# Recognition of a Neisseria CDI immunity protein by a minibinder

Target, a CDI immunity protein domain-containing protein from an unclassified Neisseria: MFIQNKLTYKKTNILNYKLIEFNEMPSFLEITIIEYLNRIYLDGYFLQAIQKLMQQYGDFSIEGCYGYYPDWESPYQEMHFHNGLVCFAVCYDDEDHRVYLTERQFFRYAKEACLRFIELHPEHRDFVMNIVDNWKPKYPDKFPD

Starting binder, 86 residues: VSERVLEEAVERAKRLVEEEDPERAHGLRVDEIKAYPNEEIGITIIMVVLINGEGTVYRAFLRVNRRGRWEVLQLSRLDEDWRRRR

The two are predicted to dock like this:
């Protein structure tokens, strides 16, 4: 499987290049996951991110946008959180404000972003839909809903 | 949230619309502003709704921290149904 190169836009325009709109009264969790997905997209890394997070159960982070699964063998305490959750943070200053989603909560946001991505980039439909259609939680018995 | 922070949010939201949609950024006036402070993490989210002279509606989300640092979170152009729902 190849990883798509960074997407290129002639002009950065945040009005027209986002995957998910905020609702009128977004929670901090909603702001964080939506901003993570939109910023990864705007920087041209959306395909790499969904492959890592949804297909490989791995981490994907760029400067100021962090997304990762728990890793209890890591020496870093921030990696020690309940299996069945995924952690996201979006930081512009030196402060990290992490949010935790269940895998199924994450999937709902990620699927919405994927469907919007396909509308904007239909040449990637087969790759993206294969990931979405075959997605399963890493821990299916955790947080079944 | 102080009036000064709200005035700064409006100025920043207007500048954002001027930068991102310059052909429609005329006669911008504030229709609504809401602030969502979160003292636990030291940030405030501010929503600013702007309307231009032709009735085009924009919604901006901004954040500001305790040190006065501002970031843009999102800008949207809303359809005419937004005004009817209000």
């Amino acid at each position: 499987m190849f990883i798509q190169n960074k997407l290129t836009y002639k002009k950065t325009n945040i009005l027209n290049y986002k995957l998910i709109e905020f609702n009128e009264m977004p929670s901090f969790l909603e702001i964080t996951i939506i901003e993570y997905l939109n910023r990864i997209y705007l920087d041209g890394y959306f395909l790499q991110a969904i492959q890592k997070l949804m297909q490989q159960y791995g981490d994907f982070s760029i400067e100021g946008c962090y997304g990762y699964y728990p890793d209890w063998e890591s020496p870093y305490q921030e990696m020690h959180f309940h299996n069945g959750l995924v952690c996201f943070a979006v930081c512009y200053d030196d402060e990290d404000h992490r949010v935790y989603l269940t895998e199924r909560q994450f999937f709902r946001y990620a699927k919405e972003a994927c469907l919007r991505f396909i509308e904007l980039h239909p040449e990637h439909r087969d790759f993206v839909m294969n990931i979405v259609d075959n997605w399963k939680p890493k821990y299916p018995d955790k947080f079944p809903d | 949230v102080s009036e000064r922070v709200l005035e700064e949010a409006v100025e920043r939201a207007k500048r954002l619309v001027e930068e991102e949609d310059p052909e429609r950024a005329h006669g911008l006036r504030v229709d609504e502003i809401k602030a969502y402070p979160n003292e636990e993490i030291g940030i405030t989210i501010i929503m600013v709704v702007l309307i231009n002279g032709e009735g085009t509606v924009y919604r901006a989300f901004l954040r500001v921290n305790r040190r006065g640092r501002w970031e843009v979170l999102q800008l949207s152009r809303l359809d005419e149904d937004w005004r009817r729902r209000r």

The target site combined helical residues, including Ile14, Leu15, Phe28 and Ile31, with loops spanning Lys18 to Pro26 and Tyr92 to His97. The binder met it with its first helix, four strands and adjoining loops. All structures and outcomes here were computed, and none was measured experimentally. Each trial mutated the current lead, initially the starting binder.

## Trial 1

With arginine 59 to glutamate and phenylalanine 61 to leucine, predicted recognition was far poorer than in the current lead. In strand 3, Arg59 had hydrogen-bonded to the backbone of target Phe22, while Phe61 lay against target Phe22 and Pro26. The variant could not be placed reliably, and neither mutation could be blamed individually.

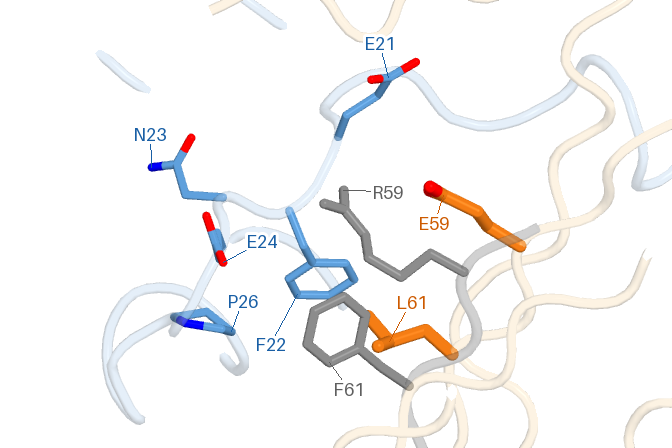
Arginine 59 to glutamate and phenylalanine 61 to leucine near target Phe22 and Pro26, with old side chains gray, new ones orange and target residues blue. Throughout, dashed lines are the polar contacts of just the one model drawn; some don't hold up in repeat predictions, and the text doesn't count them.

## Trial 2

For lysine 34 to glutamate, predicted binding was lower. Lys34, in strand 1, had formed a salt bridge with target Glu24, whereas glutamate only grazed target Met25. Reversing the charge near an acidic residue was the likely cost.

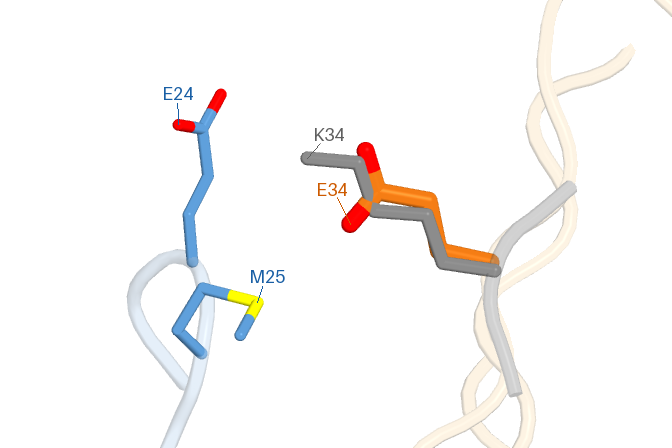
Lysine 34 to glutamate, with target Glu24 and Met25.

## Trial 3

Aspartate 21 to isoleucine was evaluated next, and the prediction was strongly unfavorable. Both side chains at this loop position touched target Leu15. Binder Arg77 lost that neighbor and binder Arg67 gained a salt bridge to target Asp94, but these shifts did not explain so large a decline.

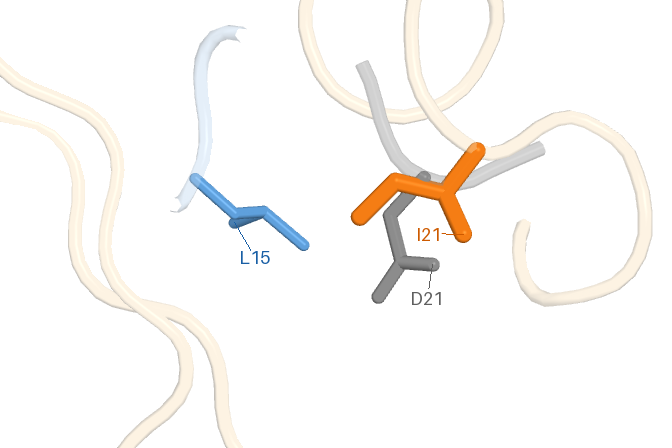
Aspartate 21 to isoleucine, with target Leu15.

## Trial 4

With glutamate 20 to glutamine and arginine 29 to glutamate, predicted affinity came out ahead, and this variant became the current lead. In helix 1, Gln20 kept the packing and hydrogen bond to target Ile14, gave up a bond to target Asn13 and gained one to the backbone of target Leu15. Unlike a carboxylate, an amide can donate to backbone carbonyls, which may have helped. Position 29, in strand 1, had no lasting contact before or after, but its contribution was not isolated.

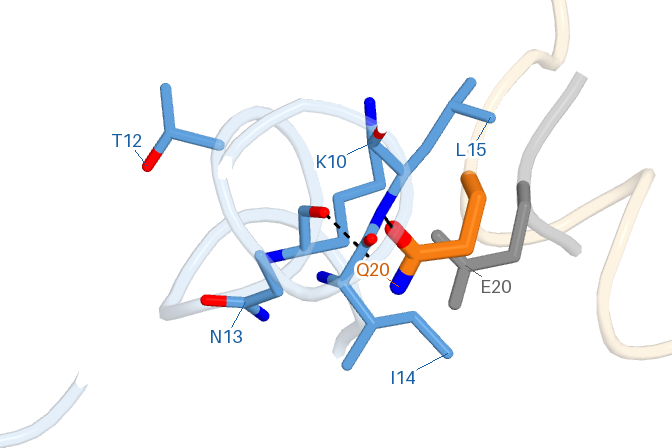
Glutamate 20 to glutamine, with target Asn13, Ile14 and Leu15.

## Trial 5

In the leucine 16 to arginine variant, modelled recognition was much poorer. Leu16, in helix 1, had rested against target Ile14, and with arginine no dependable complex emerged. A charged side chain probably suited this hydrophobic contact badly.

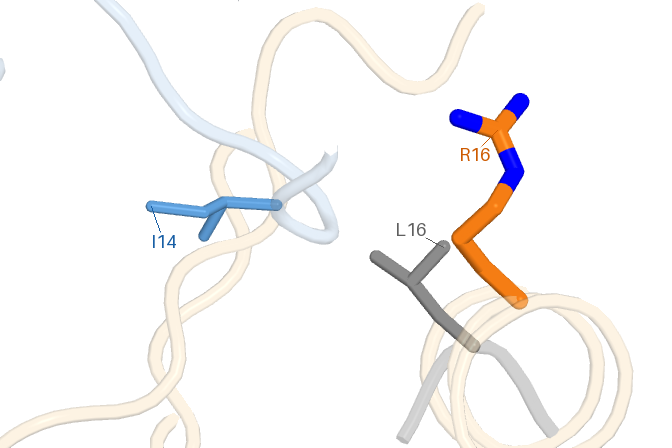
Leucine 16 to arginine, with target Ile14.

## Trial 6

For arginine 59 to asparagine and leucine 73 to isoleucine, predicted binding was far lower. Arg59 had reached the backbone of target Phe22, and Leu73, in strand 4, had nestled against target Phe22, Glu35 and Tyr92. The variant's placement was uncertain, leaving shorter reach at 59 and altered branching at 73 as possible causes.

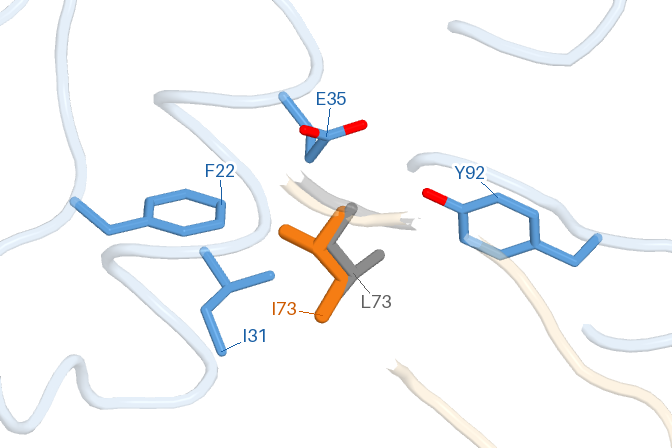
Leucine 73 to isoleucine, overlaid on the earlier design's pose, with target Phe22, Ile31, Glu35 and Tyr92.

## Trial 7

Glutamate 19 to lysine together with arginine 63 to lysine drew a strongly unfavorable prediction. Glu19, in helix 1, had only brushed target Lys10, while Arg63, in strand 3, had lain against target Tyr92 and paired with target Glu95. No credible binding mode remained. Repulsion at 19 or loss of arginine's flat guanidinium group could have been responsible.

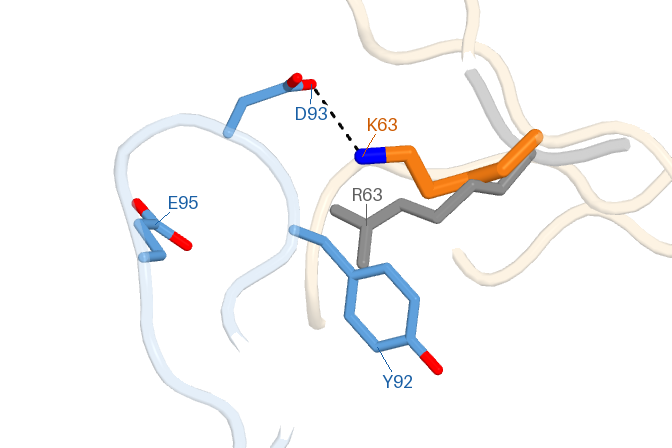
Arginine 63 to lysine, with target Tyr92, Asp93 and Glu95.

## Trial 8

With arginine 63 to histidine and leucine 73 to phenylalanine, computed affinity fell far behind the current lead. Both original residues had touched target Tyr92, and the variant could not be positioned with confidence. Histidine, shorter and mostly neutral, would poorly replace the salt bridge to target Glu95, and phenylalanine added bulk.

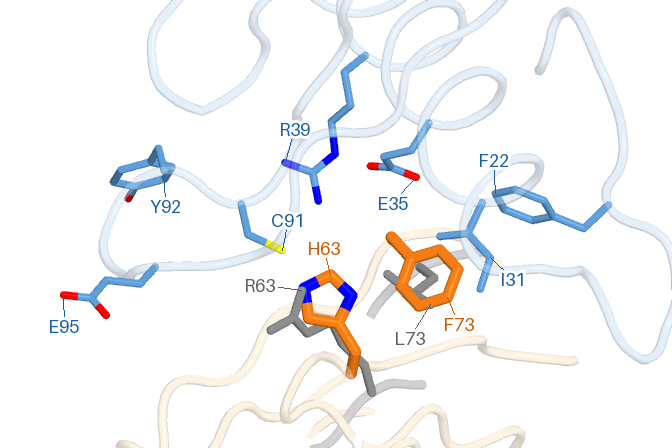
Arginine 63 to histidine and leucine 73 to phenylalanine, with target Phe22, Glu35, Tyr92 and Glu95.

## Trial 9

With leucine 73 to phenylalanine alone, predicted recognition was far poorer. Again no reliable complex formed, so this mutation sufficed for a loss like that of trial 8, leaving the effect of His63 unknown. The space among target Phe22, Glu35 and Tyr92 apparently fitted leucine better than a rigid ring.

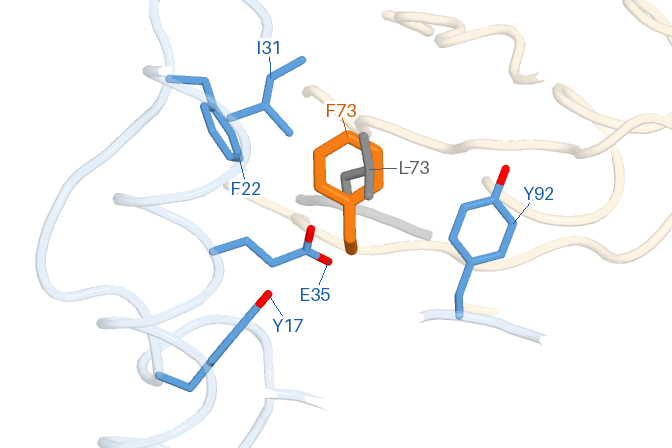
Leucine 73 to phenylalanine, with target Phe22, Ile31, Glu35 and Tyr92.

## Trial 10

For tyrosine 36 to glutamate and phenylalanine 61 to tyrosine, predicted binding was higher, and the pair was carried forward. Position 36, in strand 1, still touched target Met25, as binder Lys34 and Ile45 now did too. Tyr61 kept the ring contacts with target Phe22 and Pro26, while also packing against target Glu24 and hydrogen-bonding to its backbone. The added hydroxyl was a plausible source of the gain, although neither mutation was tried alone.

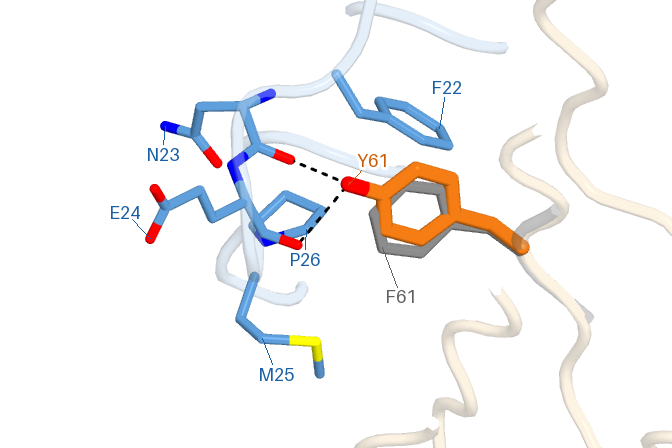
Phenylalanine 61 to tyrosine, with target Phe22, Glu24 and Pro26.

## Trial 11

For glutamine 74 to histidine with leucine 75 to valine, both in strand 4, the computed verdict was strongly unfavorable. His74 still lay against target Lys18, Glu21 and Phe22 but lacked glutamine's hydrogen bonds to the backbone of target Ile20 and Phe22. Val75 kept the main-chain bond to target Lys18 and contact with Leu15 but no longer reached Ile14. Either loss could have mattered.

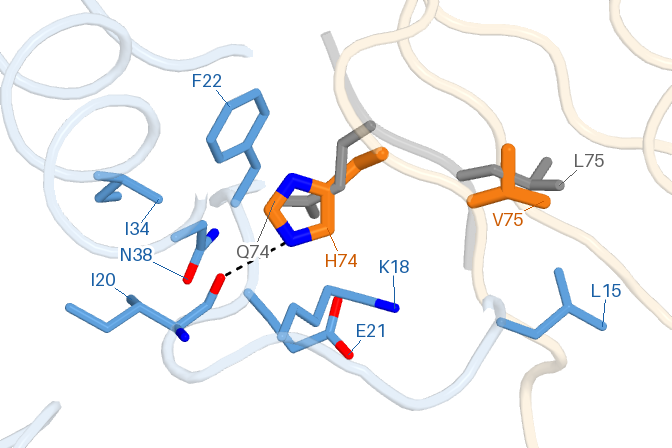
Glutamine 74 to histidine and leucine 75 to valine, with target Leu15, Lys18, Ile20 and Phe22.

## Trial 12

With isoleucine 43 to methionine and tyrosine 61 to asparagine, predicted affinity came out far behind. In strand 2, Met43 packed against target Phe28 and His97, where isoleucine had only skimmed Phe28. Asn61 retained the backbone bond to target Glu24 but lost the ring's packing, and binder Gln20 parted from target Ile14. This suggested that the hydrogen bond needed the ring alongside it, though Met43 could also have contributed.

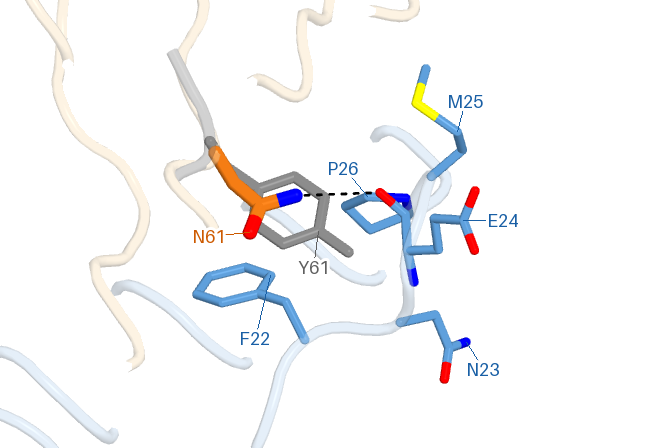
Tyrosine 61 to asparagine, with target Phe22, Glu24 and Pro26.

## Trial 13

With aspartate 21 to serine and arginine 69 to leucine, predicted recognition was about equal to that of the current lead, which was kept. Ser21 gave up contact with target Leu15. Leu69, in strand 4, left target Asp93 and only grazed Asp94. Both original contacts seemed dispensable. Given trial 3, the loop at 21 may simply have preferred small polar residues to a branched hydrophobic one.

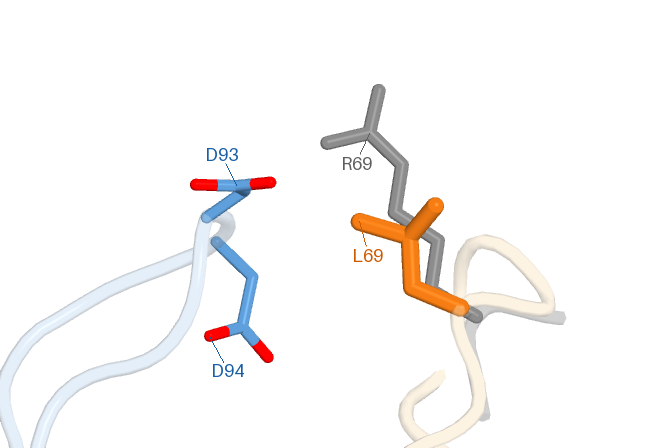
Arginine 69 to leucine, with target Asp93 and Asp94.

## Trial 14

For glutamate 71 to valine, modelled binding was higher, and the variant became the current lead. Glu71, in strand 4, had touched target Tyr92 while holding a negative charge close to target Asp93. Valine kept the Tyr92 contact, although binder Leu73 lost it. Relief of repulsion probably explained the gain, perhaps aided by valine's preference for strands.

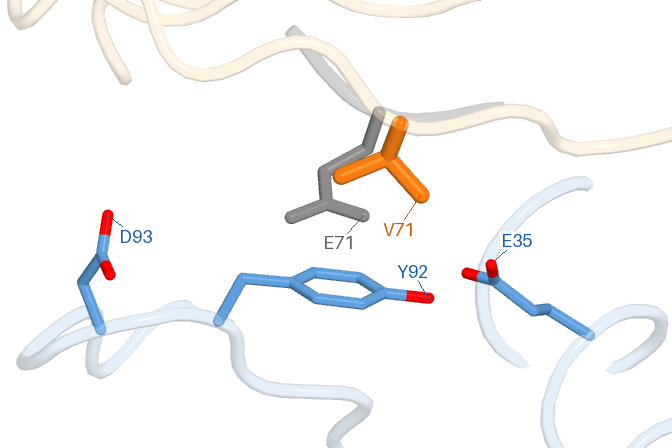
Glutamate 71 to valine, with target Glu35, Tyr92 and Asp93.

## Trial 15

Arginine 59 to valine with leucine 75 to glutamate was predicted to be strongly unfavorable. Val59 lost the bond to target Phe22 and made no sustained contact. Glu75 kept the main-chain bond to target Lys18, but neither it nor binder Gln20 packed against target Ile14 any longer. Both the polar link and the hydrophobic cover were plausible causes.

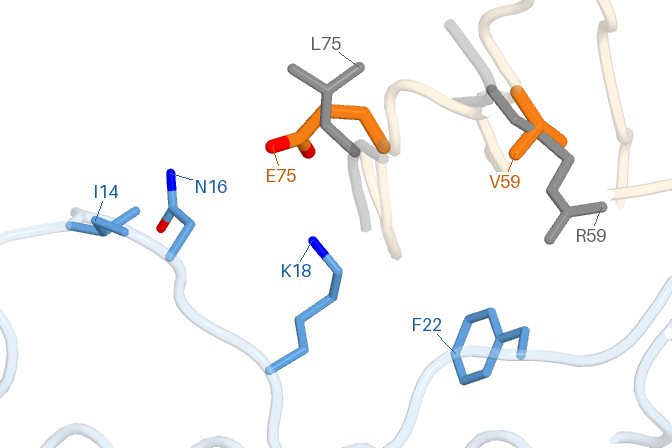
Arginine 59 to valine and leucine 75 to glutamate, with target Ile14, Lys18 and Phe22.

## Trial 16

The predicted affinity of the glutamine 74 to isoleucine variant came out far behind. Like histidine earlier, isoleucine preserved the packing against target Lys18, Glu21 and Phe22 but made no bonds to the backbone of target Ile20 and Phe22. Although other contacts shifted too, this single mutation pointed to the glutamine amide as the important feature.

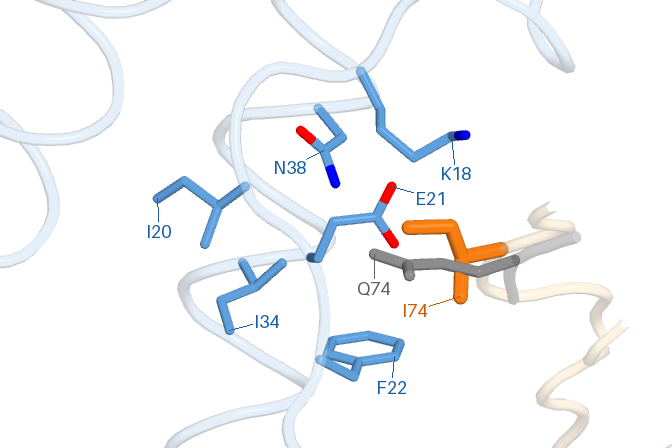
Glutamine 74 to isoleucine, with target Lys18, Ile20, Glu21 and Phe22.

## Trial 17

In the glutamate 36 to glutamine variant, predicted recognition was essentially unchanged, and glutamate was retained. Each side chain made only glancing contact with target Met25, so charge here seemed unimportant. Binder Lys34 regained its salt bridge to target Glu24 without evident benefit.

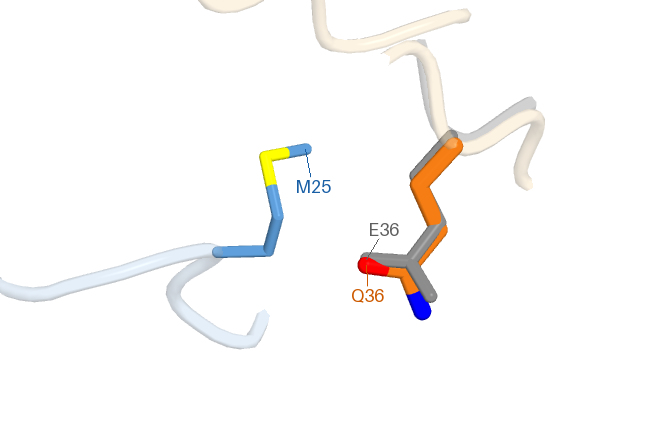
Glutamate 36 to glutamine, with target Met25.

## The final design and the target's preferences

The best design came from trial 14: VSERVLEEAVERAKRLVEEQDPERAHGLEVDEIKAEPNEEIGITIIMVVLINGEGTVYRAYLRVNRRGRWVVLQLSRLDEDWRRRR

It carried glutamate 20 to glutamine, arginine 29 to glutamate, tyrosine 36 to glutamate, phenylalanine 61 to tyrosine and glutamate 71 to valine. Its interface was modelled confidently, and its predicted binding far exceeded that of the starting binder.

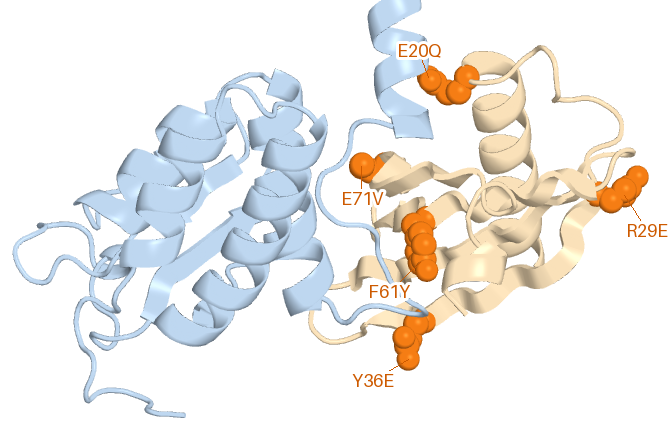
The final complex, with the target pale blue, the binder pale orange and side chains differing from the start as orange spheres.

The predictions favored a binder that hydrogen-bonded to the backbone of the target's Ile20 to Glu24 loop and packed closely around it. Gln74 gave the clearest evidence, with Arg59 and the aromatic Tyr61 supported only by paired mutations. Leucine was favored at binder positions 16 and 75, against target Ile14, with Gln20 alongside, and at 73, against target Phe22. Near the target's Tyr92 and its acidic neighbors, the predictions favored uncharged valine at 71 and, less certainly, arginine at 63.

They argued against arginine at 16, isoleucine at 21, phenylalanine at 73, loss of the amide at 74, and acidic side chains at 34 or 71, near target carboxylates. Positions 36 and 69 appeared more tolerant.